The nanobody in this run covers a patch of β-strands and adjoining loops on an ACT domain-containing protein from an Armatimonadota bacterium, where exposed aromatic rings lie among polar and charged side chains. None of these binders has been made or assayed, so every structure and binding effect is a prediction.

Target sequence: MYNEVRVFVENKPGKLSRVVELLGNAHIDLLALDVADEGQYGVFKILTAEPDRARQVLADAGMTVAFNRVAVIEIEDKPGGLIGLANALERGGLNVTEAYGCILERGKRALFVIKGENLEAIESAASEAGLKSLESLE

Starting nanobody: QWQLVESGGGLVQAGGSLRLSCTASGFPDRPLLEGWYRQTAGNEREWVAFIFQNGIATYADSVKGRFTISRDNAKNTVYLQMNSLKPEDTAVYYCATLDPEQPARFSWGQGTPVTVSS

Here is the predicted structure of the unmutated complex.
Amino acid sequence: MYNEVRVFVENKPGKLSRVVELLGNAHIDLLALDVADEGQYGVFKILTAEPDRARQVLADAGMTVAFNRVAVIEIEDKPGGLIGLANALERGGLNVTEAYGCILERGKRALFVIKGENLEAIESAASEAGLKSLESLE
Amino acid sequence: QWQLVESGGGLVQAGGSLRLSCTASGFPDRPLLEGWYRQTAGNEREWVAFIFQNGIATYADSVKGRFTISRDNAKNTVYLQMNSLKPEDTAVYYCATLDPEQPARFSWGQGTPVTVSS
Repeated sequence: MYNEVRVFVENKPGKLSRVVELLGNAHIDLLALDVADEGQYGVFKILTAEPDRARQVLADAGMTVAFNRVAVIEIEDKPGGLIGLANALERGGLNVTEAYGCILERGKRALFVIKGENLEAIESAASEAGLKSLESLE
Repeated sequence: QWQLVESGGGLVQAGGSLRLSCTASGFPDRPLLEGWYRQTAGNEREWVAFIFQNGIATYADSVKGRFTISRDNAKNTVYLQMNSLKPEDTAVYYCATLDPEQPARFSWGQGTPVTVSS
């Protein structure tokens, strides 16, 4: 299991730019970024190799920041690299609420990030498919 | 585990005021986001107001200028000051907070009923 960084913001212009600026000034790379509108507030979802540093930098700047637990599954970055995982999740009847991928090393390594009701079952399904669950991206 | 207890609801005449309180217990740090929703029978909960850790407050258009959300950190309590109440404000009011351990889910109180008579 891994910590995705979440930033909670009121719906006001300039909040994304400020977050990107803060992390950039701290030399923290963004592996993935997602923006969700929850209607009455916004959420920035950040995947980085340095979640603890990212949380601290953003919190020190007065941002509302928390961790969100996710499963991070390493896959091969090639056609069909995700099929085994997708089949295992379907066979297990596992409810996936969020998922996204990012490339770590083109042509070699990619990550598939999963959120669902039962992260332990998701990681077990990945293991049954011969895939590795990551606890560190450094 | 978080426990949220609302109080301060009741019956009030239109144009009157009420102050709702929500006291939280069992959390290790300040909540990420605290607020109030309200619900009439047969309808979904309607957002009323939020307060963020940095003290910024946001309001639904229907209550702007009449309601004020605030926080007393020493008492671990969030308040909703409701002024110039209208019959349309009649609802069960629920305190809501984002759990620092599960930020995708609100924790809810039991609700405190507010009735505004004309």

Residues are numbered sequentially along each chain, without an antibody scheme. The target presents F8 on a strand and Y41 on a loop. The binder's L32, L98 and P103 rest against F8, while its L33, F50, F52, L98 and F106 gather around Y41. Framework residues W47 and F50 meet target Q40, and CDR2 reaches target V9, E10 and T64. This design is our first baseline.

## Step 1: positions 32 and 56

In the presence of L32->W + I56->K, predicted binding is greatly diminished. In the baseline, CDR1's L32 lies against target F8, T64 and A66, and CDR2's I56 against target E10. The variant cannot be placed reliably. Lysine might suit the glutamate, so I suspect the bulky tryptophan, but the pair does not separate them.

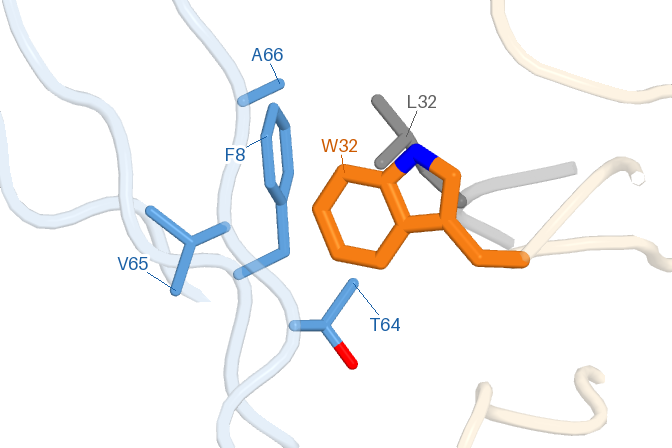
L32->W laid onto the baseline pose near target F8, T64 and A66, with the old side chain gray, the new one orange and target residues blue. Throughout, dashed lines are the polar contacts of just the one model drawn; the discussion ignores those that don't recur across predictions.

## Step 2: positions 33 and 50

The L33->V + F50->Y variant is predicted to engage the target far less strongly than the baseline. Both original residues touch target Y41, and F50 also meets Q40. No dependable pose emerges. Valine may fall short of the ring, or the added hydroxyl may be buried without a partner.

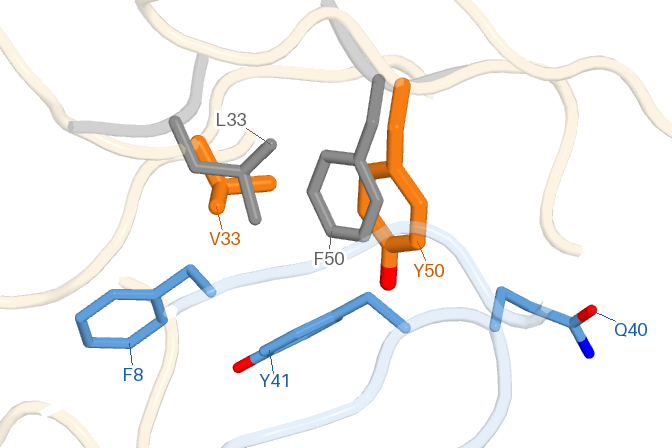
L33->V + F50->Y beside target F8, Q40 and Y41.

## Step 3: positions 54 and 106

In silico, N54->R + F106->H should lower affinity. CDR2's N54 only grazes target G62, whereas CDR3's F106 leans on target Y41. The smaller, more polar histidine may cover that ring poorly, though with the pose uncertain, the long arginine could also be responsible.

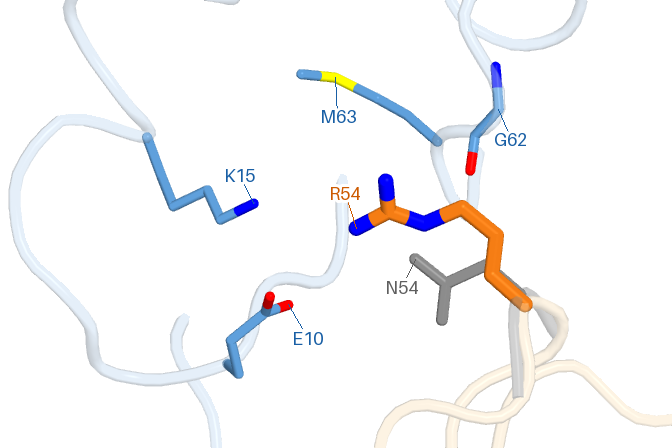
N54->R near target E10, K15, G62 and M63.

## Step 4: positions 98 and 103

All told, the L98->Y + P103->V variant is expected to bind more weakly. In CDR3, L98 spans target F8 and Y41, and P103 sits on target F8, A66 and N68. The new contacts are unresolved, but tyrosine could crowd the rings, and losing proline could loosen the loop.

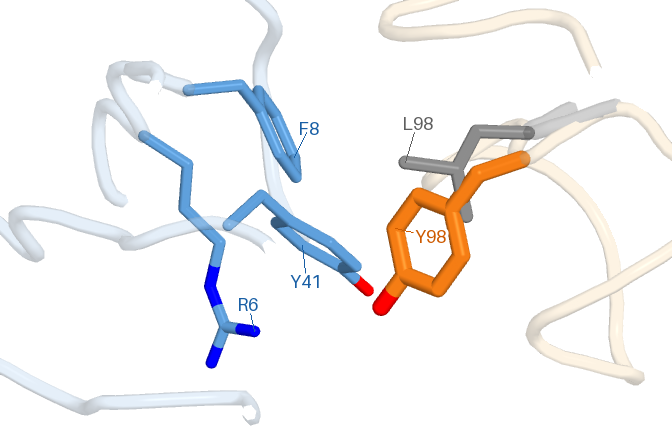
L98->Y laid onto the baseline pose, with target R6, F8 and Y41.

## Step 5: positions 56 and 102

With I56->T + Q102->N present, modelled binding is enhanced. T56 keeps isoleucine's contact with target E10, and a small polar side chain plausibly suits that charged neighbour better. In CDR3, Q102 has no stable partner, while N102 brushes target N68 and K115. Either mutation could be helping, and both enter the baseline.

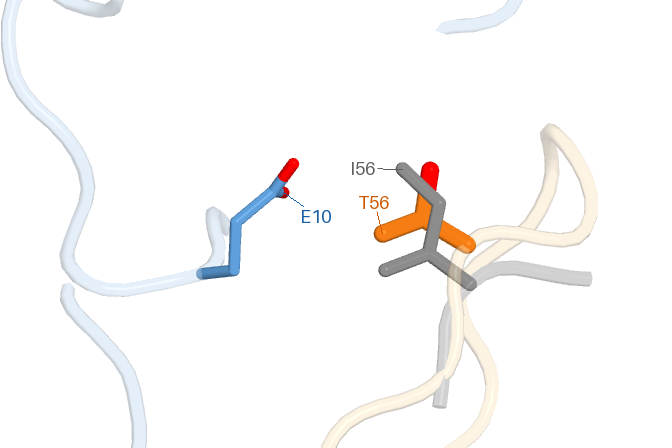
I56->T against target E10.

## Step 6: positions 33 and 102

The L33->G + N102->S variant is computed to engage the target less strongly than the new baseline. Glycine gives up L33's contacts, now with both target F8 and Y41, and serine loses the light touch on N68 and K115. Binder Q53 also loses its packing and backbone hydrogen bond to target T64. Binder L32 settles against F8 and T64, and binder Y37 gains a hydrogen bond to target Q40, apparently without making up the loss.

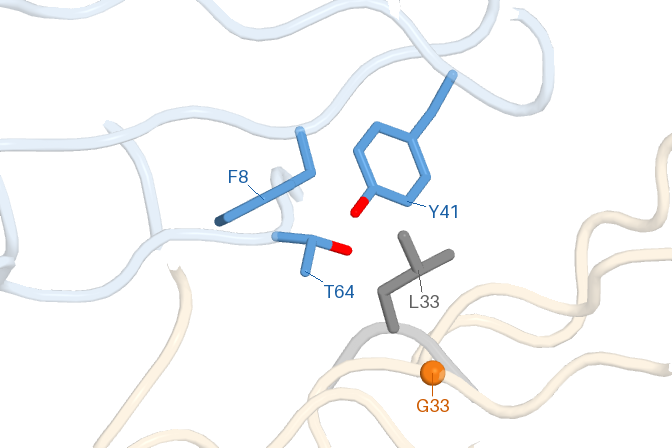
L33->G with target F8, Y41 and T64.

## Step 7: positions 33 and 104

In silico, L33->G + A104->G should lower affinity sharply. The leucine covering target F8 and Y41 goes again, along with a CDR3 methyl group that skims target R6 and E98, and no pose is trustworthy. The drop exceeds that of step 6, perhaps because a second glycine makes CDR3 too flexible.

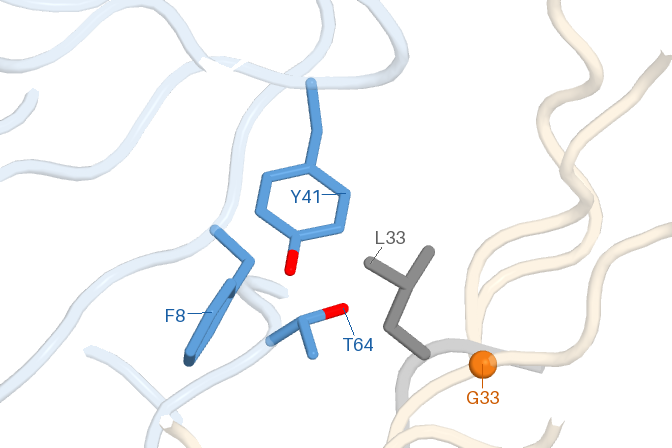
L33->G near target F8, Y41 and T64.

## Step 8: positions 52 and 106

Overall, the F52->H + F106->N variant is predicted to bind far more weakly. CDR2's F52 lies across target F8, V9, E10 and Y41, and F106 also meets Y41. Both replacements are smaller and more polar, so they probably strip hydrophobic cover from the rings, although the variant's placement is uncertain.

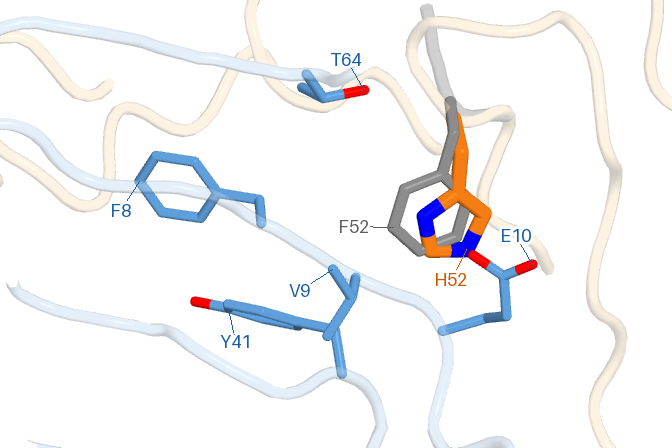
F52->H laid onto the baseline pose, with target F8, V9, E10 and Y41.

## Step 9: positions 29 and 52

In the presence of D29->A + F52->Y, computed binding is much diminished. CDR1's D29 has no persistent contact in the baseline, which points toward position 52, where even an added hydroxyl may not fit against target F8, V9 and E10. Without a reliable pose, I cannot exclude a role for the lost charge.

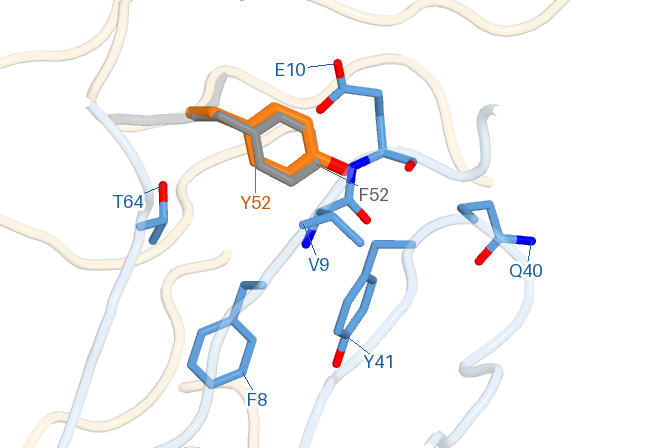
F52->Y among target F8, V9, E10 and Y41.

## Step 10: positions 50 and 52

The F50->P + F52->M variant is expected to engage the target far less strongly than the baseline. It removes two rings that border target Y41, and no clear binding mode remains. Proline may distort the strand leading into CDR2, and methionine, though hydrophobic, lacks phenylalanine's flat face.

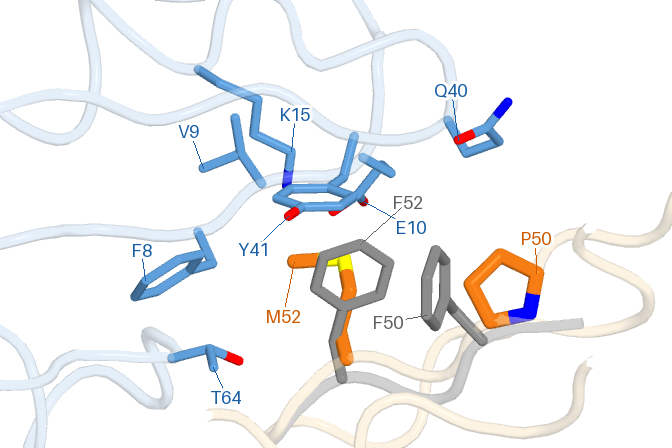
F50->P + F52->M laid onto the baseline pose, with target F8, E10, Q40 and Y41.

## Step 11: positions 29 and 52

By calculation, D29->Q + F52->S should lower affinity steeply. Serine could hardly span target F8, V9, E10 and Y41, and the pose is again undefined. Every replacement of F52 so far accompanies a large predicted loss, suggesting that both its shape and its nonpolar character matter, though none is tested alone.

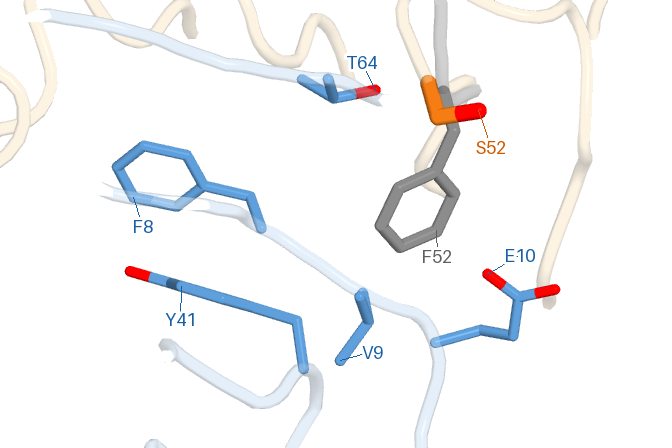
F52->S laid onto the baseline pose, with target F8, V9, E10 and Y41.

## Step 12: positions 33 and 103

All told, the L33->Y + P103->M variant binds far more weakly in the prediction. Both original residues touch target F8, with L33 also on Y41 and P103 on A66 and N68. Larger side chains may overfill this space, but there is no credible pose in which to check.

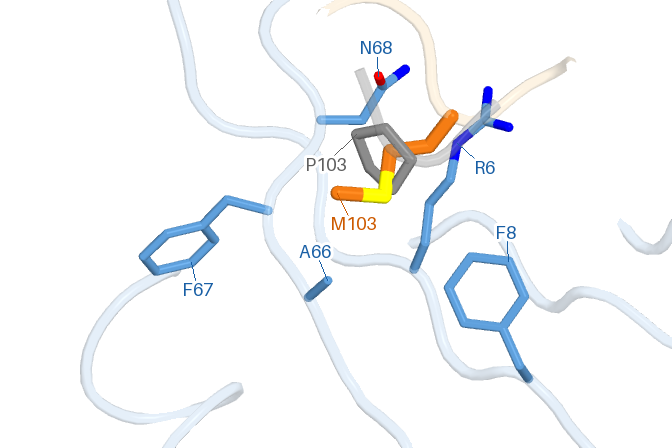
P103->M near target R6, F8, A66 and N68.

## Step 13: positions 102 and 103

With N102->S + P103->S present, predicted binding is diminished. S102 has no lasting contact, and S103 only grazes target R6 and N68, where proline sits against F8, A66 and N68. As in step 6, which shares N102->S, binder Q53 loses its backbone hydrogen bond to target T64 while binder L32 gains contact with F8 and T64. I read this as a shift of the whole binder.

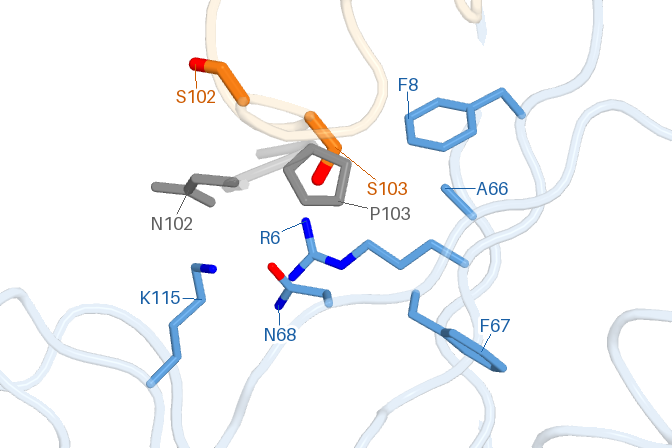
N102->S + P103->S with target R6, F8, A66, N68 and K115.

## Step 14: positions 98 and 106

The L98->I + F106->L variant is predicted to engage the target more strongly than the baseline. I98 keeps leucine's contact with target F8, while L106 retains only a trace of phenylalanine's contact with Y41. The new contacts lie elsewhere: binder L32 meets target T64, P103 meets target R6, and R105 forms a salt bridge with target E117. The substitutions may reposition CDR3, and both are carried forward.

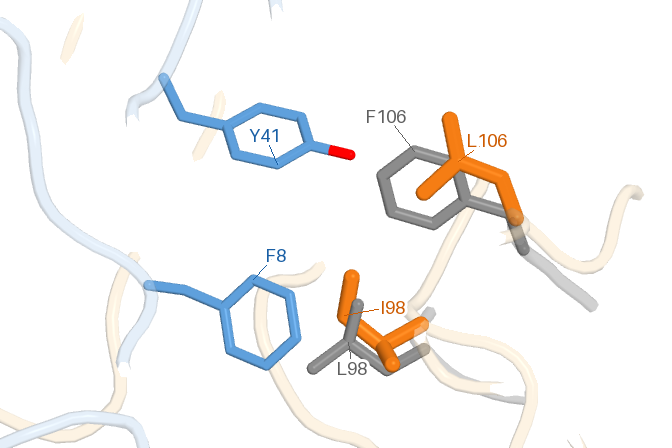
L98->I + F106->L beside target F8 and Y41.

## Step 15: positions 104 and 106

In silico, A104->T + L106->F should raise affinity. Where alanine skims target R6 and E98, the larger, polar threonine rests against target K115. The restored F106 lies on Y41 again, although binder L32 loses target T64. Either new contact could explain the gain, and both mutations are kept.

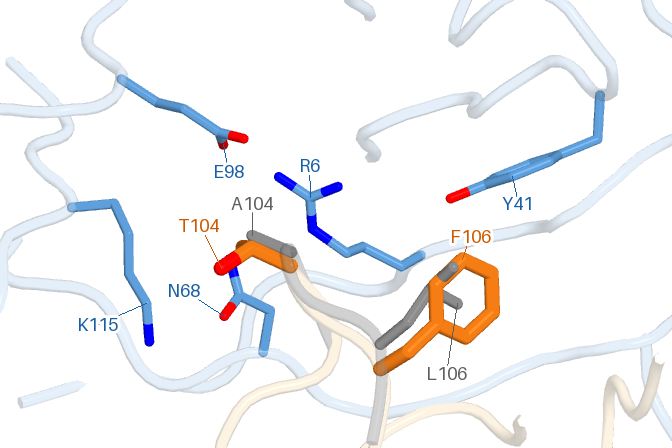
A104->T + L106->F with target R6, Y41, E98 and K115.

## The resulting design

The step 15 variant is the best overall, with predicted binding far stronger than that of the start. It carries I56->T + L98->I + Q102->N + A104->T, and its interface is modelled with confidence.

Final nanobody: QWQLVESGGGLVQAGGSLRLSCTASGFPDRPLLEGWYRQTAGNEREWVAFIFQNGTATYADSVKGRFTISRDNAKNTVYLQMNSLKPEDTAVYYCATIDPENPTRFSWGQGTPVTVSS

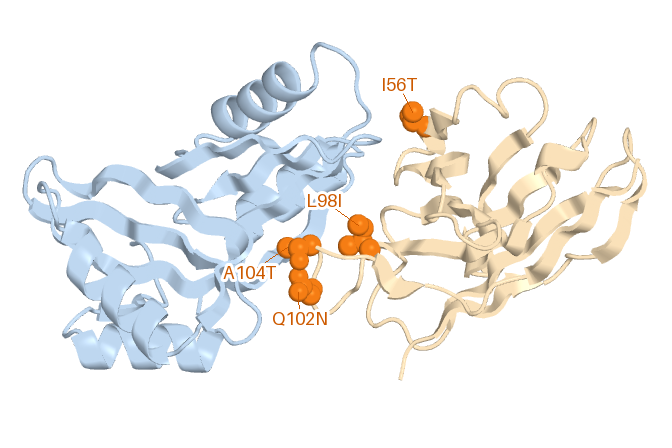
The whole final complex, with the target pale blue, the binder pale orange and the side chains that differ from the start as orange spheres.

## What this target wants

The predictions favor closely fitted hydrophobic cover for target F8 and Y41. On the binder, that means phenylalanines at 50 and 52, medium aliphatic side chains at 33 and 98, and a hydrophobic residue at 106, where the best design has phenylalanine but leucine is tolerated. Proline is favored at 103, perhaps for loop shape as much as for contact.

Around that core, the models favor small polar residues beside target charges, with T56 against E10 and T104 against K115. The final model also has salt bridges from binder D29 to target R55 and from binder R105 to target E117, plus the backbone hydrogen bond between binder Q53 and target T64.

The predictions disfavor enlarging the core residues, adding polar groups to them, or cutting them back to glycine or serine. Because all the mutations come in pairs, these preferences for individual positions remain inferences.